The target is an antibiotic biosynthesis monooxygenase from Trinickia symbiotica. Its site spans a helical face and neighbouring strands, with charged side chains around a largely hydrophobic patch.

Target sequence: MNNSLLNYTVLVEFRIKPEGLAKFESLAAEAAQVSVANEPGCQRYDILHDRNDPCRVLLYEIYADEEAFNAHLDASHTKSFLAAIKDLVESQKKGQRLVRIGANGKDV

Starting antibody Fv: VH: EVQLVESGGGVVQPGGSLRLSCVASGFTSNKFSSNWVRQAPGKGLEWVAFVRYGSKSNYYAESVRGRFTISRDDSKNTVFLQMDSLRPEDTAIYYCAKNREGSGGYGGVSDLEHWGQGTLVTVSS VL: QSALTQPASVSGSPGQSITISCTGTTSDVGKFFFASWYQQHPGKAPKAIIFDVDKRASGISNRFSGSKFGNTASLTISGLQAEDEADYYCAADANIDSVLFGGGTKVTVL

The predicted pose of the binder on its target:
């Protein structure tokens, strides 16, 4: 079995206050960069928003396994990010923990 | 089936110490986050402590920070609560609770799927 | 005092429906509020009823349902029965690493 098919995928959705969107995107970009750079188990961290509603933002994250994701949650940069966005977020959906059962694509 | 059993409760004087244990059985893995939740006589539920699976970080309610220590021994499927500098207001039934599988992430740390029957701690002079 | 507000008590007659509310009292708590609900009979441990606002825990009757509107979650018990007489607690994430409970609601079946 291809090991990339068994990794630990997380999808998180936020609704961001309009006045906080630029700040949120900046903070999320920094969190993504630091996570990928400093966490051996963080394989991907994409920041997306709805084409029709920029305030609906999704984080698409891929970790080597559950332990890697849980280590990410306890990392100081993750806690700092979550603290910094507290007043920017209008609401949040609970993150989905997923198994990626197929992966196909061209590298970017 | 799945079961959580607390032990180590008892009567202790103020300033004393107790160590609670929570043994999990019937689970297919040790990959779960755990909590201690207490309930003083005639009162509601109060969250006390949390330990996330796969991490060294432990989290506490402000009322117990610096006095209580949560820990885990994954080889024995056991979670502990070391309680030092006990006060009369720590008197309660202490429940061990396991988080729902997949919870404790960007949400769901409050999803307490399995509960033990509790162990009584009485702090009185 | 809890940051999650529940009524102290709710009562109903057998066969009726009752609803228990749970409201976040601060903007920080309310933004991350995902209700879970617990039932506790006298002298017993709590038992999970609802996760994720509206998902029933394993083995829970479909007479129990959950919903959310704004910063308020609700637990509804339809077809009220004598065994539903218990204390009910809501819970929510305070942060990704801590939990808040409501003060509890005593349900009485008349």
């Amino acid at each position: 079995m291809n090991n990339s098919l068994l990794n630990y995928t997380v999808l998180v959705e936020f609704r961001i206050k309009p006045e906080g969107l630029a700040k949120f995107e900046s903070l999320a970009a920094e969190a993504a960069q630091v996570s990928v750079a400093n966490e051996p188990g963080c394989q991907r961290y994409d920041i997306l928003h709805d084409r029709n509603d920029p305030c609906r933002v999704l984080l698409y994250e891929i970790y080597a396994d559950e332990e890697a994701f849980n280590a990410h949650l306890d990392a100081s940069h993750t806690k700092s990010f979550l603290a910094a966005i507290k007043d920017l977020v209008e609401s949040q959906k609970k993150g989905q923990r997923l198994v990626r059962i197929g992966a196909n694509g061209k590298d970017v | 089936e799945v079961q959580l059993v607390e032990s180590g409760g008892g009567v202790v004087q103020p300033g004393g110490s107790l160590r609670l244990s929570c043994v999990a059985s019937g689970f297919t893995s040790n990959k779960f986050s755990s909590n201690w939740v207490r309930q003083a006589p005639g009162k509601g539920l109060e969250w006390v402590a949390f330990v996330r699976y796969g991490s060294k970080s432990n989290y506490y309610a402000e009322s117990v920070r610096g006095r209580f220590t949560i820990s885990r021994d994954d080889s024995k499927n056991t979670v502990f609560l070391q309680m030092d500098s006990l006060r009369p207001e720590d008197t309660a039934i202490y429940y061990c609770a396991k988080n729902r599988e997949g919870s404790g992430g960007y949400g769901g740390v409050s999803d307490l799927e399995h509960w033990g029957q509790g162990t009584l701690v009485t702090v009185s002079s | 005092q809890s940051a999650l507000t529940q009524p102290a008590s709710v009562s109903g007659s057998p066969g009726q429906s009752i609803t228990i509310s749970c409201t976040g009292t601060t903007s920080d708590v309310g933004k991350f509020f995902f209700a879970s609900w617990y039932q506790q009979h006298p002298g017993k441990a709590p038992k999970a009823i609802i996760f994720d606002v509206d998902k029933r825990a394993s083995g829970i009757s479909n007479r129990f349902s959950g919903s959310k509107f704004g910063n308020t979650a609700s637990l509804t018990i339809s077809g009220l029965q004598a065994e539903d007489e218990a204390d009910y607690y809501c819970a929510a994430d305070a942060n990704i690493d801590s939990v808040l409970f409501g003060g509890g609601t005593k349900v009485t079946v008349l």

Numbering runs sequentially along each chain rather than following an antibody scheme. All structures and binding outcomes here are computed predictions, not measurements.

## Step 1: CDR-H2

Were the binder to take on heavy-chain S55K, the predicted result would be a large loss of binding. In the parent, meaning the best design so far, this serine rests against target D74 and hydrogen-bonds to it. Lysine offers a complementary charge, but the variant has no reliable pose. The spot may need a short side chain more than a positive one.

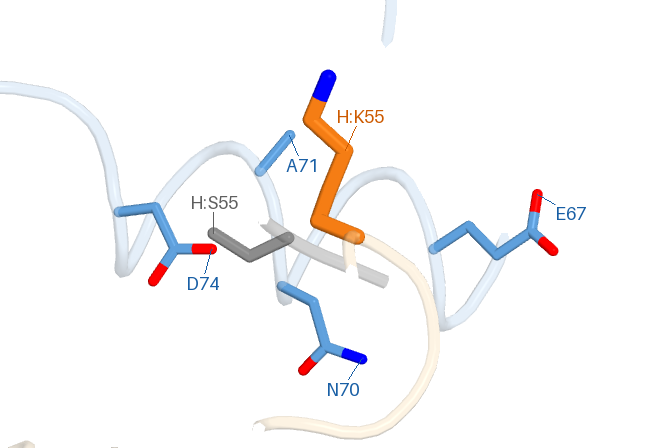
Heavy-chain S55K near target E67, N70, A71 and D74, with the old side chain gray, the new one orange and target residues blue. These views use one predicted model apiece and draw its polar contacts as dashes; the text follows the consensus of the predictions, so the two can differ.

## Step 2: CDR-H3, L1 and L3

The variant heavy-chain S103I + light-chain F34Y + light-chain I96V is modelled as a severely compromised binder. In the parent, heavy-chain S103 makes a backbone hydrogen bond to target R97, light-chain F34 lies along target Q92, K93 and K94, and light-chain I96 meets target L73 and L82. The variant cannot be placed with confidence, and this step singles out no edit.

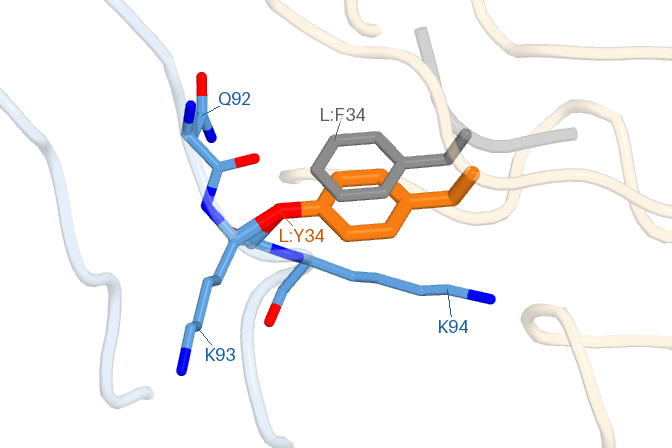
Light-chain F34Y beside target Q92, K93 and K94.

## Step 3: CDR-H3

Calculations indicate that heavy-chain R100P favors complex formation. Neither side chain contacts the target steadily. Elsewhere, heavy-chain G105 gains a backbone hydrogen bond with target G95 and heavy-chain Y53 reaches target E66, while heavy-chain Y59 stops packing against target K79. Proline restricts the backbone and may hold the loop in a useful shape. This variant becomes the parent.

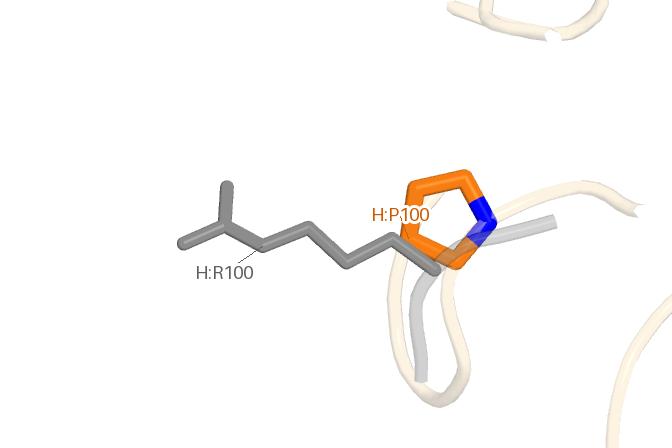
Heavy-chain R100P, with no target residue close enough to draw.

## Step 4: CDR-H3 and L1

With heavy-chain G105W + heavy-chain E113D + light-chain D28E, predicted binding goes down sharply. Tryptophan trades glycine's backbone bond to target G95 for packing against target F69, L73 and R97. Light-chain E28 sits near the like charge of target D87, and heavy-chain position 113 still has no steady contact. Heavy-chain R52 also loses its salt bridge to target D74. Bulk or repulsion could be responsible; the parent stays.

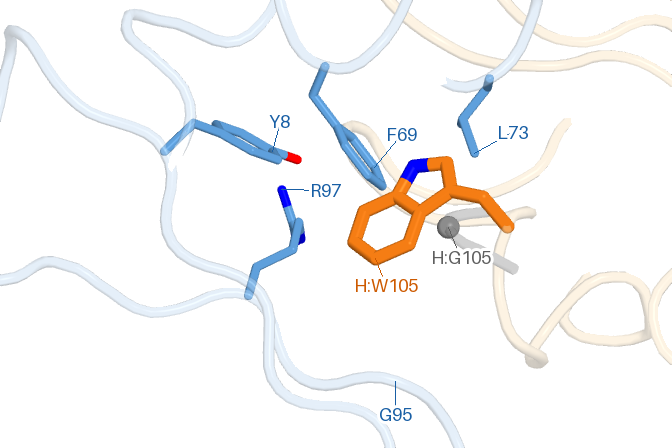
Heavy-chain G105W among target Y8, F69, L73, G95 and R97.

## Step 5: CDR-H1

With heavy-chain S33A, computed affinity falls. Neither residue holds a target contact, so the effect appears indirect. Heavy-chain Y59 loses its hydrogen bond to target D74, and heavy-chain R52 and Y53 lose some packing. New contacts to target K79 and F14 seemingly fail to compensate. The serine may help position CDR-H2.

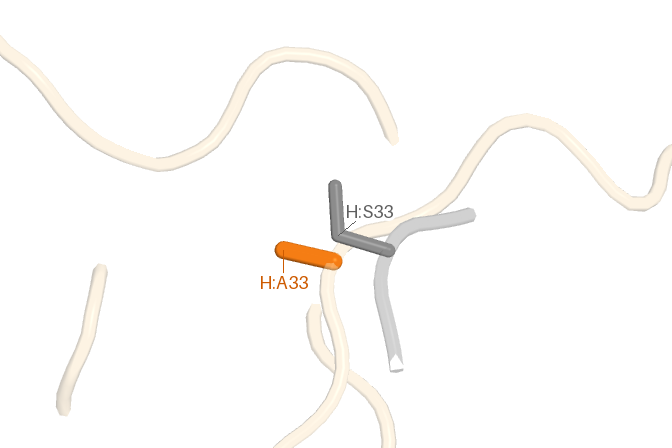
Heavy-chain S33A, with no target residue within drawing range.

## Step 6: CDR-H2 and H3

If heavy-chain Y53N + G105K + Y106L is tested, it is expected to come out far behind the parent. There, heavy-chain Y53 engages target E66, E67 and N70, and heavy-chain G105 pairs with target G95. Heavy-chain Y106 nestles among hydrophobic residues while hydrogen-bonding to target E61 and H72. No dependable pose emerges, so losing the rings cannot be separated from adding lysine.

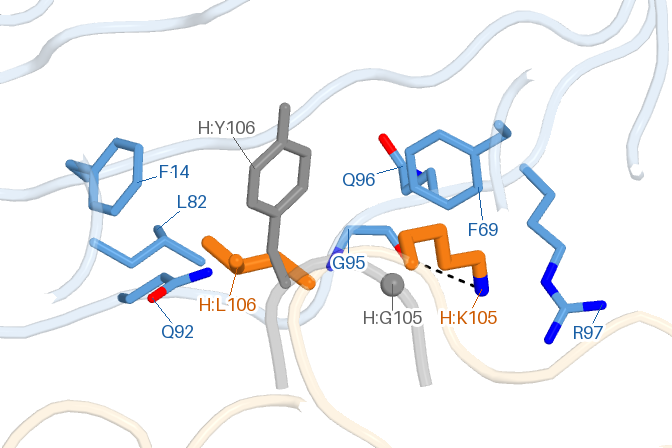
Heavy-chain Y106L + G105K near target F14, F69, L82, Q92 and R97.

## Step 7: CDR-H2 and H3

Were the binder to take on heavy-chain R52S + G105F + Y106F, predicted binding would drop steeply. The edits remove the arginine that pairs with target D74, enlarge the glycine beside target G95, and delete the hydroxyl that reaches target E61 and H72. Any could matter, but the modelled complex is too uncertain to say which.

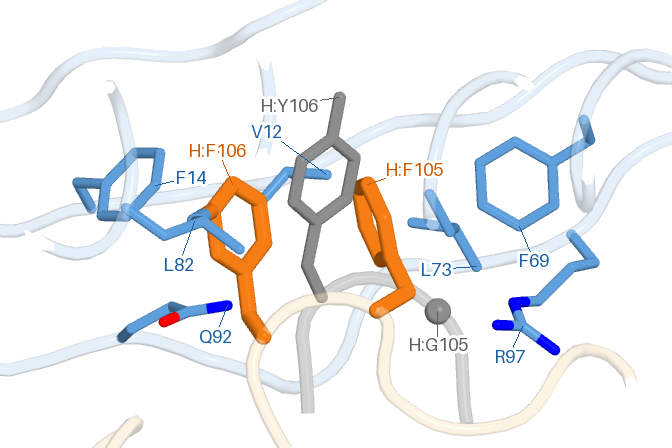
Heavy-chain Y106F + G105F near target V12, F14, F69, L73 and L82.

## Step 8: CDR-H3 and L3

The variant heavy-chain G102D + heavy-chain V109P + light-chain D97S is modelled as an improved binder. The new aspartate only grazes target R97, where glycine made a backbone hydrogen bond, and position 109 of the heavy chain still lacks steady contact. Light-chain S97 gives up a salt bridge to target K79 and just brushes target D74.

The CDR-H3 backbone bonds also shift: heavy-chain G104 replaces S103 at target R97, and heavy-chain G105 switches from target G95 to K94. The loop may sit better this way. All three edits enter the parent.

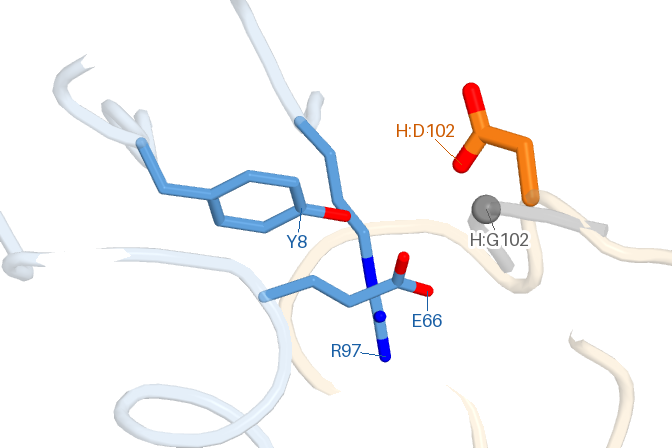
Heavy-chain G102D near target Y8, E66 and R97.

## Step 9: CDR-L1

Calculations indicate that light-chain F34Y alone strongly disfavors complex formation. Tyrosine keeps the packing along target Q92, K93 and K94 and adds hydrogen bonds to that backbone. However, light-chain D28 and K31 lose backbone bonds to target K86. Accommodating the hydroxyl may displace the loop, which could also have contributed in step 2.

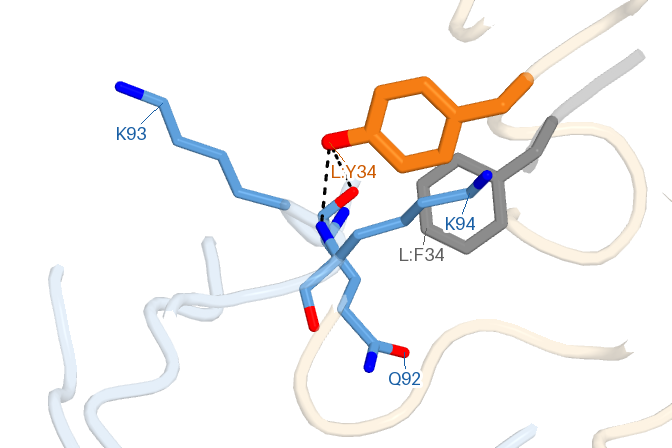
Light-chain F34Y against target Q92, K93 and K94.

## Step 10: CDR-L3

What happens to predicted binding with light-chain I96P is that it goes down. Isoleucine covers target L73 and L82, whereas proline reaches only L82, and hydrogen bonds to target K86 and K94 disappear elsewhere. This hydrophobic patch probably suits the longer side chain.

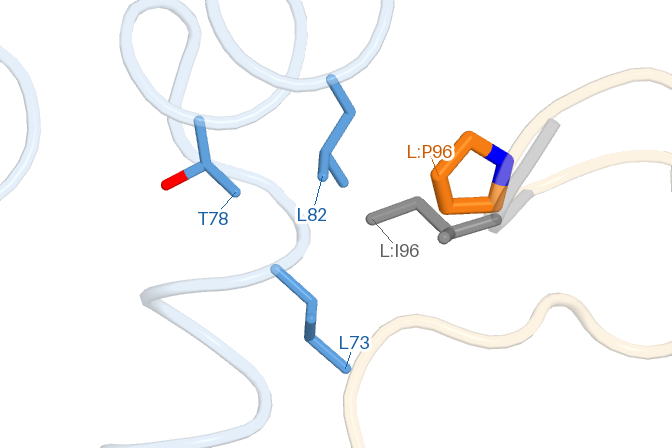
Light-chain I96P beside target L73, T78 and L82.

## Step 11: CDR-H3

With heavy-chain D102G, modelled affinity falls. This reversal isolates one edit from step 8 and supports keeping the aspartate. Both residues touch the target only lightly, so direct contacts explain little. Aspartate may help by attracting target R97 or by limiting loop flexibility.

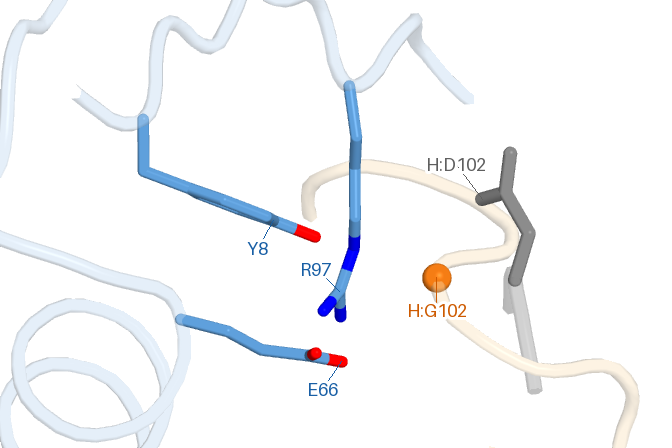
Heavy-chain D102G near target Y8, E66 and R97.

## Step 12: CDR-H3

If heavy-chain Y106F is tested, it is predicted to finish far behind the parent. Tyrosine packs against target V12, H72 and L73, hydrogen-bonds to E61 and H72, and pairs with the K94 backbone. Phenylalanine contacts only target L82, and heavy-chain G105 loses its backbone bond too. Since only the hydroxyl is removed, it likely anchors both ring and loop.

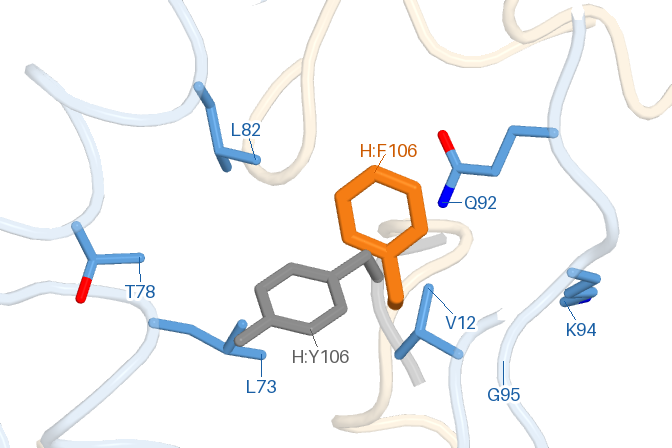
Heavy-chain Y106F among target V12, L73, L82, Q92 and K94.

## Step 13: CDR-H3 and L1

Were the binder to take on heavy-chain G105A + heavy-chain Y106R + light-chain F33W, a large loss of binding would be expected. Both heavy-chain positions pair with the target K94 backbone in the parent, while light-chain F33 lies against target K86, V89, S91 and Q92. The variant yields no trustworthy pose. Losing tyrosine is a plausible cause, though it is not isolated here.

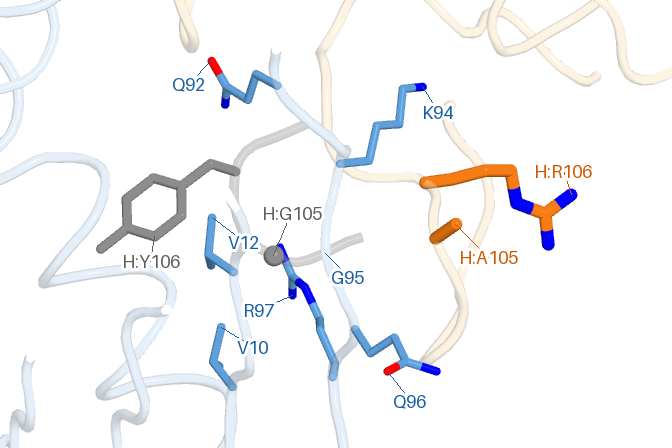
Heavy-chain Y106R + G105A laid onto the parent's pose, near target V10, V12, Q92, K94 and G95.

## Step 14: CDR-H2

The variant heavy-chain G54I is modelled as a much weaker binder. Glycine just skims target E67, and with isoleucine no convincing complex forms. A branched side chain may crowd the helix or distort the loop.

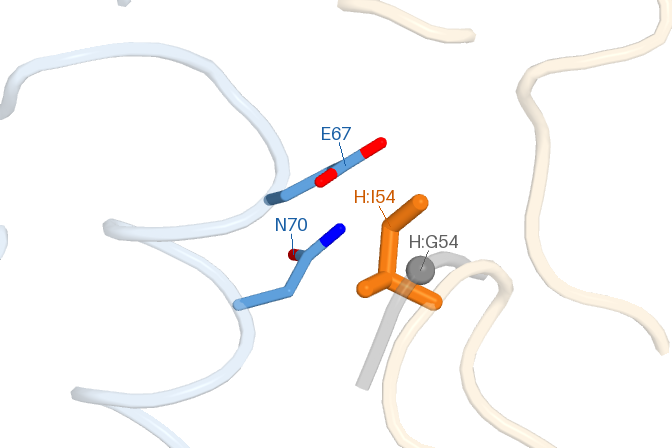
Heavy-chain G54I near target E67 and N70.

## Resulting design

The best design carries heavy-chain R100P + G102D + V109P and light-chain D97S, and its predicted binding is far better than the starting design's.

Final sequence: VH: EVQLVESGGGVVQPGGSLRLSCVASGFTSNKFSSNWVRQAPGKGLEWVAFVRYGSKSNYYAESVRGRFTISRDDSKNTVFLQMDSLRPEDTAIYYCAKNPEDSGGYGGPSDLEHWGQGTLVTVSS VL: QSALTQPASVSGSPGQSITISCTGTTSDVGKFFFASWYQQHPGKAPKAIIFDVDKRASGISNRFSGSKFGNTASLTISGLQAEDEADYYCAADANISSVLFGGGTKVTVL

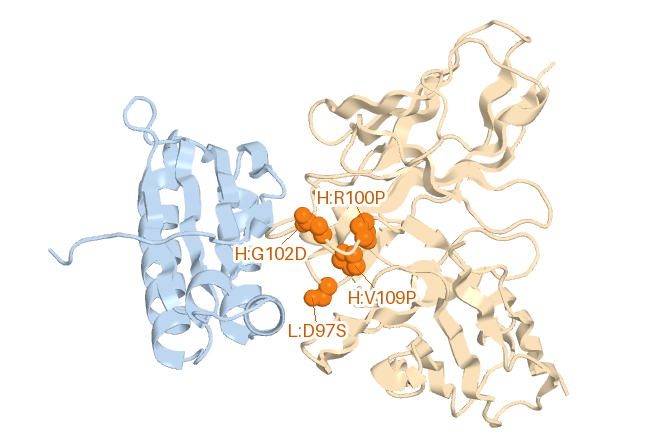
The final complex, with the target pale blue, the binder pale orange and side chains that differ from the start as orange spheres.

## What the target wants

The predictions favor tyrosine at heavy-chain 106, its ring against hydrophobic residues and its hydroxyl reaching target E61 and H72. Heavy-chain G104 and G105 supply backbone bonds to target R97 and K94, and heavy-chain D111 forms a salt bridge with that lysine. Heavy-chain P100 and D102 help despite little direct contact; heavy-chain P109 and light-chain S97 are never assessed alone.

Around target D74, the favored arrangement is positive heavy-chain R52 with the hydroxyls of heavy-chain S55 and Y59. Light-chain F33 and F34 provide nonpolar rings along the target strand around Q92, and light-chain I96 spans target L73 and L82.

The predictions argue against removing the hydroxyl at heavy-chain 33 or 106, adding one at light-chain 34, placing proline at light-chain 96, or putting bulky residues at heavy-chain 54 or 55. Replacing heavy-chain G105 also looks risky, though it is only tried alongside other edits.